A lone phenylalanine sits among the alanines, glutamates and lysines of the helical surface we are looking at today. It belongs to our target, a GatB/Yqey protein from Lentisphaera, possibly a single domain of it.

Here is the target sequence: MKTRLMNDFKESMKNKDATKKAVVTEIRGAIKNKEINEKIEASDAQITAIIQKIQKEMHESLDAFKKAGNAEQVAELKARLEIVATYLPKEMDEEEMKSIIEQVVNDLEDKSMKNMGRTIASVKSQVEGAGYLVNGGKLSGLVKAALS

And here is the starting design, a 94-residue minibinder: SAEAQEANLERLIERLRRFFEANPGASPADLLGEAFRRLLRLARTDQDREALGEIMAKRYERKRDEFRSPDQVLDYLRSFLRLMGLVPYFREVQ

In silico complex, binder last:
């Protein structure tokens, strides 16, 4: 991941792609700050978590400018969000995630809501272990439905 | 232009750096809060100030305890303004 970000930074400078340069620069900066502060080399999983946090924060800003009616800023943030998404794994298909949820739920002794947190953690671990991104809201909703 | 936006970004950050240097006993959380208030006073329109205020309130609650130094706060503020494309929404500083 870090090598890809460095190559994309160089390419964005050659192509004068200011939007991609801004996104890649800030992702690389966030990784560097984490590595310096924690005295570590960030893993691909840790880099993914950093990028997901950036994406969440950008969506919050997008919503605020939508509410304010600032169409130019909304369009600019959407373009940046499209680039950020290219550095994240794909989200697992809902049907595949339902299948994993069903398997985890079928192994429970007690299929009640008291196991919701354990079920979410188990499913999340399997989805991420398969190399997919987890949508926390979808996962929670599907697990709740399966345990109801 | 992109060059003009970067120049204004660096002027904004330099003003915040001078403020941080003048307040060596202030916590990183207090510096972040005051930096947001100073940036909000520079918003070009009331509509933009309202949107920026909402964003900054949420970011303060999430970020206030994440920083260990004034330099980390400044690095975050530069990243925040650049990534979100916010520099054009502030009046230029002298």
């Amino acid at each position: 991941m870090k090598t890809r970000l460095m190559n994309d930074f160089k390419e964005s400078m050659k192509n004068k792609d200011a939007t991609k340069k801004a996104v890649v620069t800030e992702i690389r900066g966030a990784i560097k700050n984490k590595e310096i502060n924690e005295k570590i080399e960030a893993s691909d999983a840790q880099i993914t978590a950093i990028i997901q946090k950036i994406q969440k924060e950008m969506h919050e800003s997008l919503d605020a400018f939508k509410k304010a009616g600032n169409a130019e800023q909304v369009a600019e943030l959407k373009a940046r969000l499209e680039i950020v998404a290219t550095y994240l794994p794909k989200e697992m298909d809902e049907e595949e995630m339902k299948s994993i949820i069903e398997q985890v739920v079928n192994d429970l002794e007690d299929k009640s809501m008291k196991n919701m947190g354990r079920t979410i953690a188990s499913v999340k671990s399997q989805v991420e272990g398969a190399g997919y991104l987890v949508n926390g809201g979808k996962l929670s909703g599907l697990v709740k439905a399966a345990l109801s | 232009s992109a060059e003009a936006q970067e120049a204004n970004l660096e002027r904004l950050i330099e003003r915040l750096r001078r403020f941080f240097e003048a307040n060596p006993g202030a916590s990183p959380a207090d510096l972040l809060g005051e930096a947001f208030r100073r940036l909000l006073r520079l918003a070009r329109t009331d509509q933009d100030r309202e949107a920026l205020g909402e964003i900054m309130a949420k970011r303060y609650e999430r970020k206030r305890d994440e920083f260990r130094s004034p330099d980390q706060v400044l690095d975050y503020l530069r990243s925040f303004l650049r990534l979100m494309g916010l520099v054009p929404y502030f009046r230029e500083v002298q």

Every structure and binding outcome you will meet is a computer prediction, with nothing measured at the bench. The binder faces the target with its third and fourth helices and nearby loops. Each variant is built on, and compared with, the best design so far, which I call the template.

## Variant 1: position 72

We begin with p.Gln72Met, in the binder's fourth helix, where the glutamine hydrogen-bonds to target Asn37. If this substitution is engineered into the binder, the target is predicted to find it an essentially unchanged partner.

Methionine only grazes Asn37, so the lost hydrogen bond seems to be worth little. We keep the starting template.

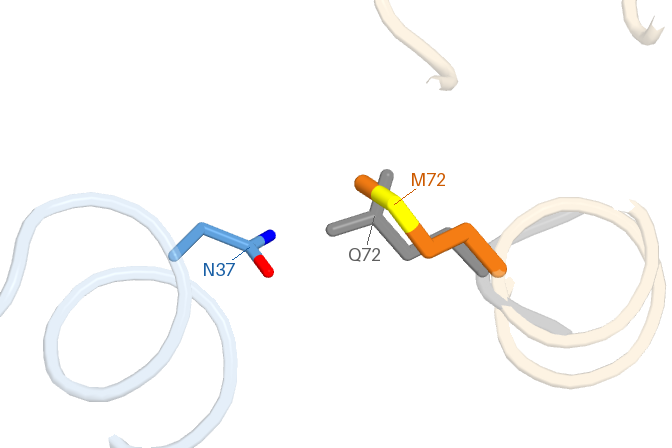
Here is p.Gln72Met beside target Asn37, with the old side chain gray, the new one orange and the target blue. Each close-up shows one of several predicted models, with close polar atoms joined by dashes; the text counts only contacts that most of the models share.

## Variant 2: position 83

Further along that helix comes p.Leu83Ile. The leucine rests against target Val23, Glu26 and Met58, and its backbone hydrogen-bonds to target Arg80. We log the substitution, and predicted affinity worsens.

The binder cannot be placed reliably, so there are no new contacts to read. Isoleucine is just as greasy but branches closer to the backbone, which may fit this spot poorly. Leucine stays.

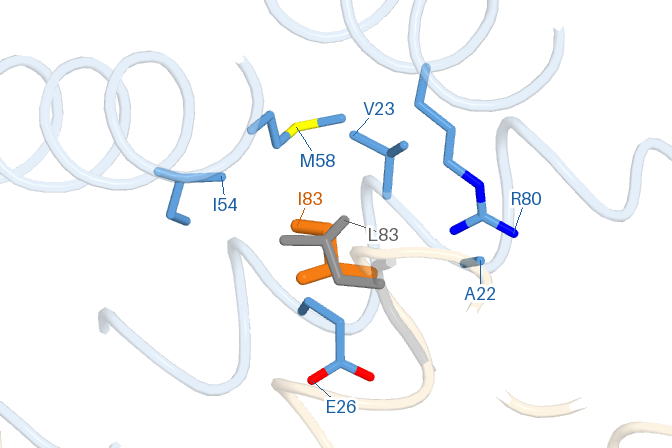
This is p.Leu83Ile among target Val23, Glu26, Ile54, Met58 and Arg80.

## Variant 3: positions 47, 48 and 59

Now to the third helix, with p.Gln47Phe/p.Asp48Val/p.Arg59Ala. Binder Gln47 brushes target Ala68, and Asp48 hydrogen-bonds to target Asn70. Binder Arg59 lies against target Glu57, hydrogen-bonding to its backbone and to target Ser61. Computationally, this variant binds unfavorably compared with the template.

Its position on the target is uncertain. None of the new side chains can hydrogen-bond, which is a plausible cost, though we cannot single out one substitution. All three are dropped.

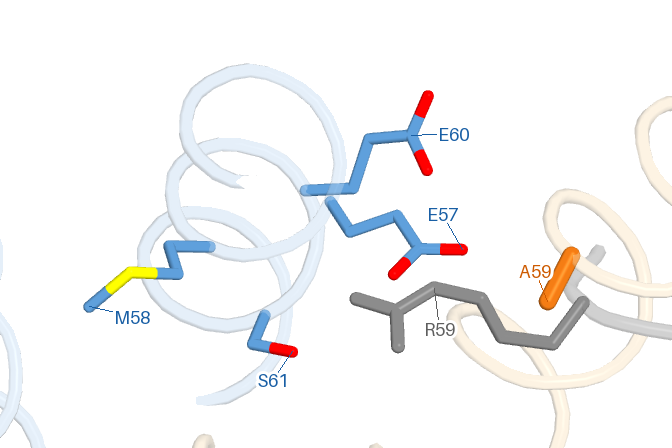
The view shows p.Arg59Ala with target Glu57, Met58, Glu60 and Ser61.

## Variant 4: position 62

With p.Arg62Phe we replace an arginine that forms a salt bridge to target Glu60 but also sits near the positive target Lys56. Introduced into the template, it produces no net change in modelled binding.

Phenylalanine finds no lasting contact. Elsewhere, binder Arg82 gains a backbone hydrogen bond to target Arg80, binder Met84 meets target Leu77, and binder Tyr89 loses its hydrogen bond to target Gln73. Perhaps removing an attraction and a repulsion together evens out. The template stands.

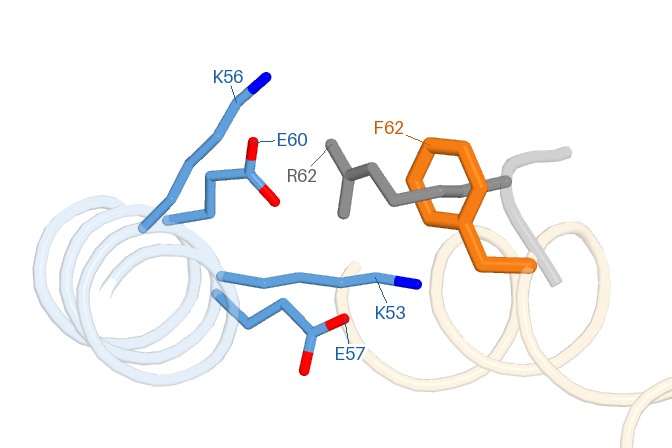
We see p.Arg62Phe with target Lys53, Lys56, Glu57 and Glu60.

## Variant 5: position 66

Next, p.Glu66Arg reverses the charge of a binder loop residue that pairs with target Lys53. This variant is expected to show binding on par with the template.

Arginine now puts a positive charge near that lysine, while the same Arg82 and Met84 contacts appear as in the previous variant. Charges on a loop may be screened by water, which would make this salt bridge dispensable. We keep the glutamate.

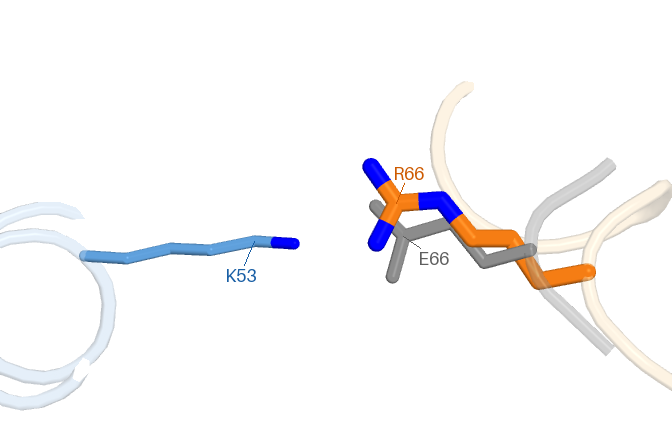
Here p.Glu66Arg appears next to target Lys53.

## Variant 6: position 55

The substitution p.Ile55Tyr alters a third-helix residue nestled against target Ser61, Ala64 and Phe65, our opening phenylalanine. The affinity annotation here is a predicted decline from the template.

No dependable arrangement of the complex emerges. My inference is that a long ring with a polar tip is too much for a patch that accommodates a compact hydrophobic side chain. Isoleucine remains.

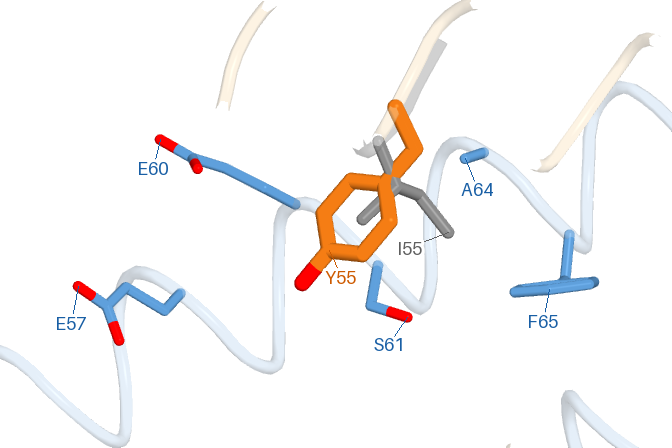
This shows p.Ile55Tyr with target Glu57, Glu60, Ser61, Ala64 and Phe65.

## Variant 7: position 72 again

With p.Gln72Gly we remove the side chain that hydrogen-bonds to target Asn37. Engineer this into the binder, and the target is predicted to find it a far tighter partner.

Glycine makes no stable contact itself. Binder Arg82 gains its backbone hydrogen bond to target Arg80, and binder Met84 reaches target Leu77. Binder Lys63 leaves both the repulsion of target Lys53 and a salt bridge with target Glu57, while binder Tyr89 loses its bond to target Gln73.

Several of these shifts also occur in neutral variants, so the contacts do not really explain the gain. Glycine may let the helix settle in a way that glutamine and methionine do not. This variant becomes the template.

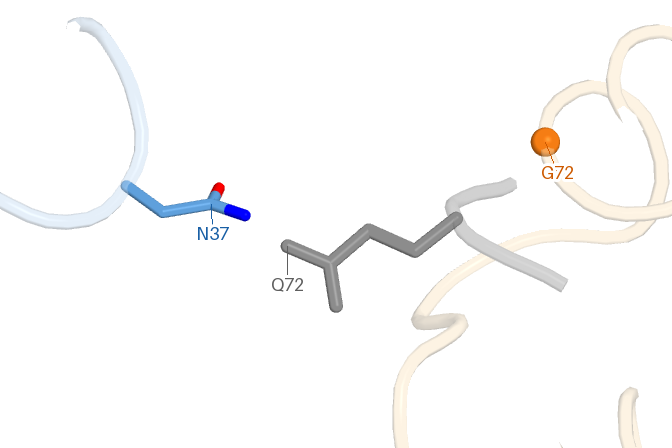
Here is p.Gln72Gly alongside target Asn37.

## Variant 8: position 83 again

Now p.Leu83Ala shortens a leucine that, in the new template, touches target Glu26, Ile54 and Met58. With this substitution logged, computed affinity worsens sharply.

Alanine still touches Glu26 and makes a backbone hydrogen bond to target Arg80, but it reaches neither Ile54 nor Met58. It probably leaves a hydrophobic space that nothing else in this binder fills. We retain leucine.

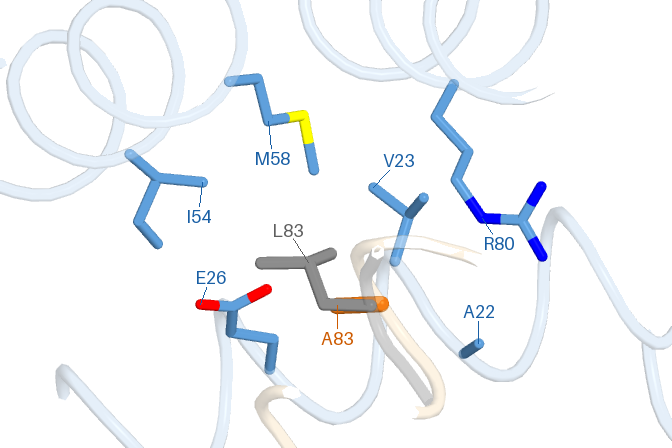
We see p.Leu83Ala among target Val23, Glu26, Ile54, Met58 and Arg80.

## Variant 9: positions 51, 59 and 86

Consider p.Ala51Asp/p.Arg59Val/p.Leu86His. Binder Ala51 sits against target Ala64 and Phe65, Arg59 against target Glu57, and the loop residue Leu86 against target Phe65 and Gln73. Computationally, this binder compares very unfavorably with the template.

It has no trustworthy placement on the target. Polar groups around Phe65 are a likely burden, especially a charge where a small alanine fits, but the loss of Arg59 could contribute too. We carry none forward.

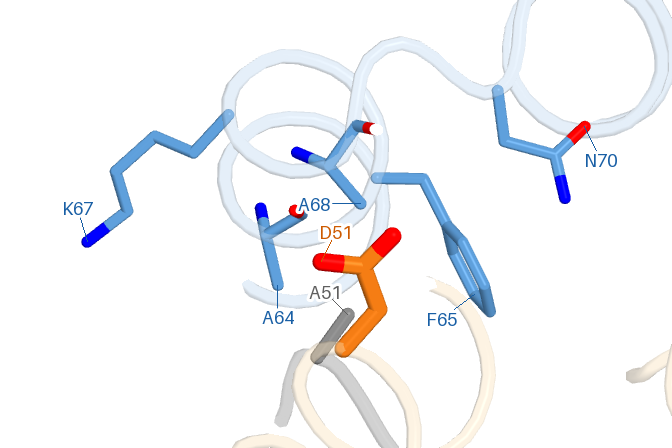
With the variant laid onto the earlier design's pose, p.Ala51Asp appears near target Ala64, Phe65, Lys67, Ala68 and Asn70.

## Variant 10: positions 79, 82 and 83

The fourth helix receives p.Ser79Tyr/p.Arg82Trp/p.Leu83Tyr. Binder Ser79 hydrogen-bonds to target Glu26, Arg82 makes its backbone bond to target Arg80, and Leu83 touches target Glu26, Ile54 and Met58. This variant is expected to show much weaker binding than the template.

The prediction settles on no clear complex. Three large rings so close together may crowd the interface, although their separate effects are unknown. The template is unchanged.

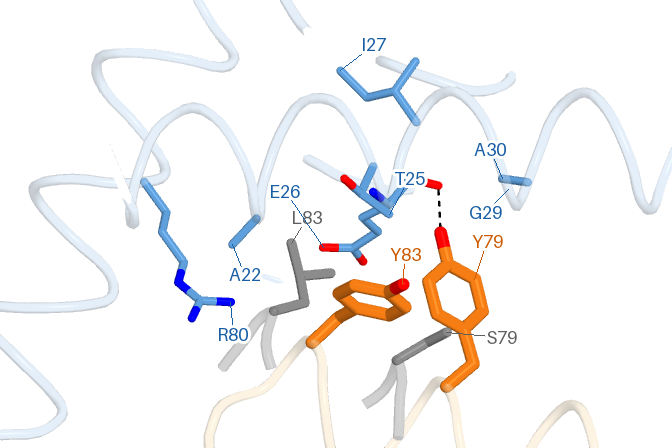
This view shows p.Ser79Tyr/p.Leu83Tyr with target Ala22, Thr25, Glu26, Gly29 and Arg80.

## Variant 11: positions 47, 59 and 62

Back on the third helix, we have p.Gln47Glu/p.Arg59Asn/p.Arg62Val. Binder Gln47 leans on target Ala68, Arg59 leans on target Glu57, and Arg62 forms salt bridges with target Glu57 and Glu60. The annotation for predicted affinity is a steep decline from the template.

The new glutamate scarcely reaches Ala68, and neither asparagine nor valine holds a contact. Removing two positive charges and adding a negative one probably suits this acidic stretch badly. Arg62 alone is replaceable in the starting design, so the combination or the newer template may matter. We discard the set.

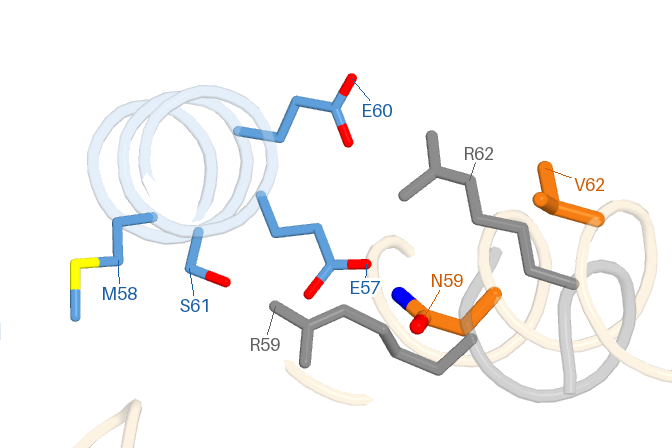
Here is p.Arg59Asn/p.Arg62Val with target Glu57, Met58, Glu60 and Ser61.

## Variant 12: position 52

The substitution p.Leu52Ser changes another binder residue lying against target Phe65. Introduced into the template, it produces a loss in predicted binding.

Serine only skims target Ala64 and Phe65. Binder Ile55 lets go of target Ser61 and Ala64, and binder Ala51 replaces Gln47 against target Ala68. Binder Arg59 gains a salt bridge to target Glu60, while binder Lys63 approaches the like charge of target Lys53. Leucine seems both to cover the ring and to keep its neighbors seated, and we keep it.

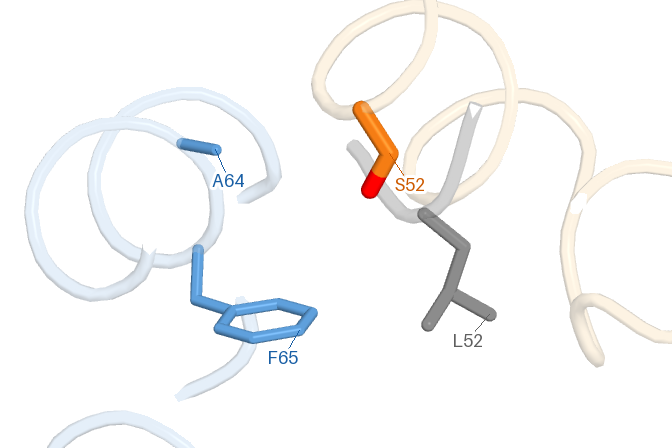
We see p.Leu52Ser beside target Ala64 and Phe65.

## Variant 13: position 63

Now take p.Lys63Tyr, at a third-helix lysine with no persistent target contact in this template. If we engineer it in, the target is predicted to find the binder a tighter partner.

Tyrosine lies against target Lys53 and Glu57 and hydrogen-bonds to both. Binder Arg62 also settles against Glu57, and binder Arg82 gains a salt bridge to target Glu26. A neutral ring with a hydroxyl plausibly suits this pair of opposite charges, covering their carbon stems while repelling neither. This is our new template.

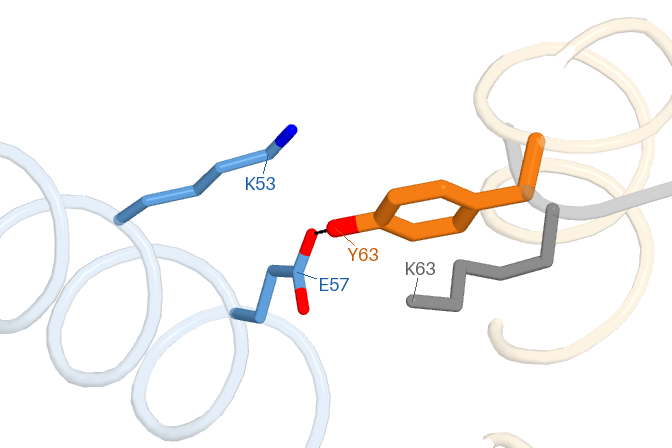
This is p.Lys63Tyr with target Lys53 and Glu57.

## Variant 14: position 83 with Tyr63 present

We try p.Leu83Ala on this template, where the leucine touches target Glu26 and Ile54. We log the change, and modelled affinity worsens.

Alanine again keeps Glu26 and makes the backbone bond to target Arg80, but loses Ile54. Binder Arg62 gains contact with target Lys53 as Tyr63 loses its hydrogen bond there. At target Glu26, the binder loses the Ser79 hydrogen bond and the Arg82 packing. Uncovered hydrophobic surface is again the likely cost, and the template stands.

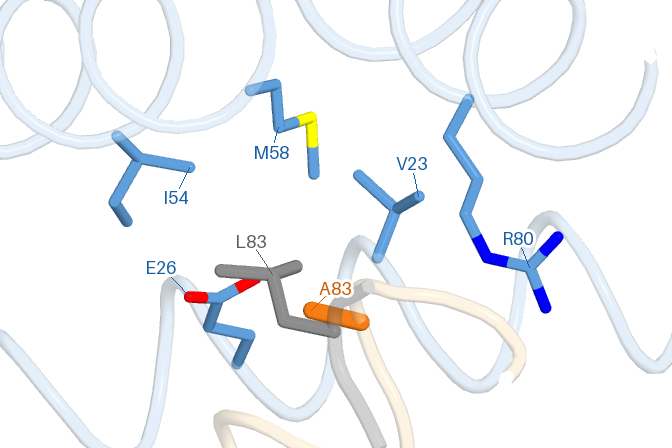
Here p.Leu83Ala appears with target Val23, Glu26, Ile54, Met58 and Arg80.

## Variant 15: positions 79, 83 and 84

Consider p.Ser79Arg/p.Leu83Ala/p.Met84Trp. Binder Ser79 hydrogen-bonds to target Glu26, Leu83 touches target Glu26 and Ile54, and Met84 touches target Met58 and Leu77. Computationally, this variant binds favorably compared with the template.

Arg79 lies along target Thr25 and Gly29 and forms a salt bridge with Glu26. Ala83 touches Glu26 and bonds through its backbone to target Arg80. Trp84 spreads across target Ile54, Glu57, Met58 and Leu77, hydrogen-bonds to target Ser61, and makes a backbone hydrogen bond to target Gln73. Binder Leu86 also reaches Gln73, while binder Glu54 loses its salt bridge to target Lys67, and binder Arg59 gives up its packing and backbone bond with target Glu57.

Tryptophan may cover the surface that alanine vacates, which would explain why Ala83 is tolerated here, but no variant separates its contribution from that of Arg79. All three substitutions are kept.

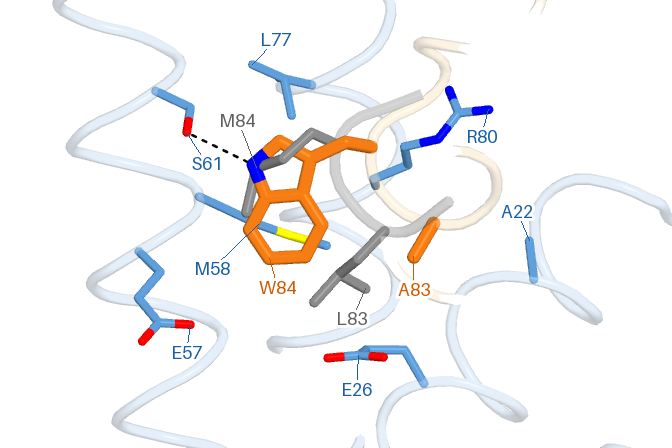
The view shows p.Leu83Ala/p.Met84Trp with target Glu26, Glu57, Met58, Ser61, Leu77 and Arg80.

## What this target wants

The best design overall carries p.Lys63Tyr/p.Gln72Gly/p.Ser79Arg/p.Leu83Ala/p.Met84Trp. It is predicted to bind far better than the start, through a confidently modelled interface.

Here is its sequence: SAEAQEANLERLIERLRRFFEANPGASPADLLGEAFRRLLRLARTDQDREALGEIMAKRYERYRDEFRSPDGVLDYLRRFLRAWGLVPYFREVQ

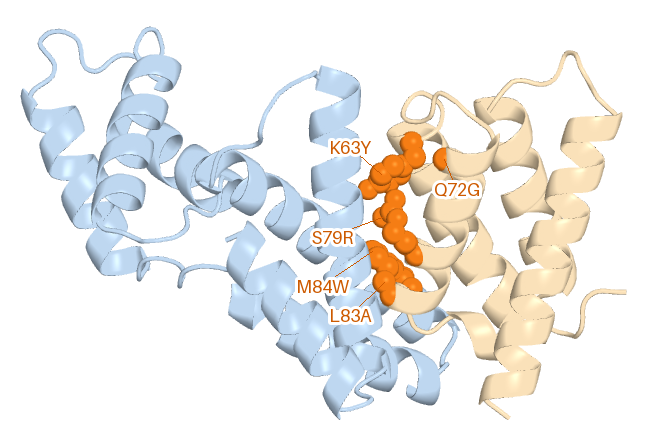
The whole final complex shows the target in pale blue and the binder in pale orange, with side chains that differ from the start as orange spheres.

The predictions favor a hydrophobic collar around target Phe65, built from a small Ala51 and aliphatic Leu52, Ile55 and Leu86 on the binder. They also favor hydrophobic bulk over target Ile54 and Met58, supplied by binder Leu83 or, in the best design, by Trp84 beside Ala83.

Around those patches, they favor binder arginines at 59, 62 and 79 facing target Glu57, Glu60 and Glu26, along with tyrosine at 63. Glycine at 72 brings the one large predicted gain, for reasons that remain unclear.

They argue against polar replacements around Phe65, tyrosine at binder position 55, and aromatic rings at 79, 82 and 83 together. Every combination that removes Arg59 also fares worse. And they discourage swapping Leu83 for isoleucine, or shrinking it without a neighbor to fill the space.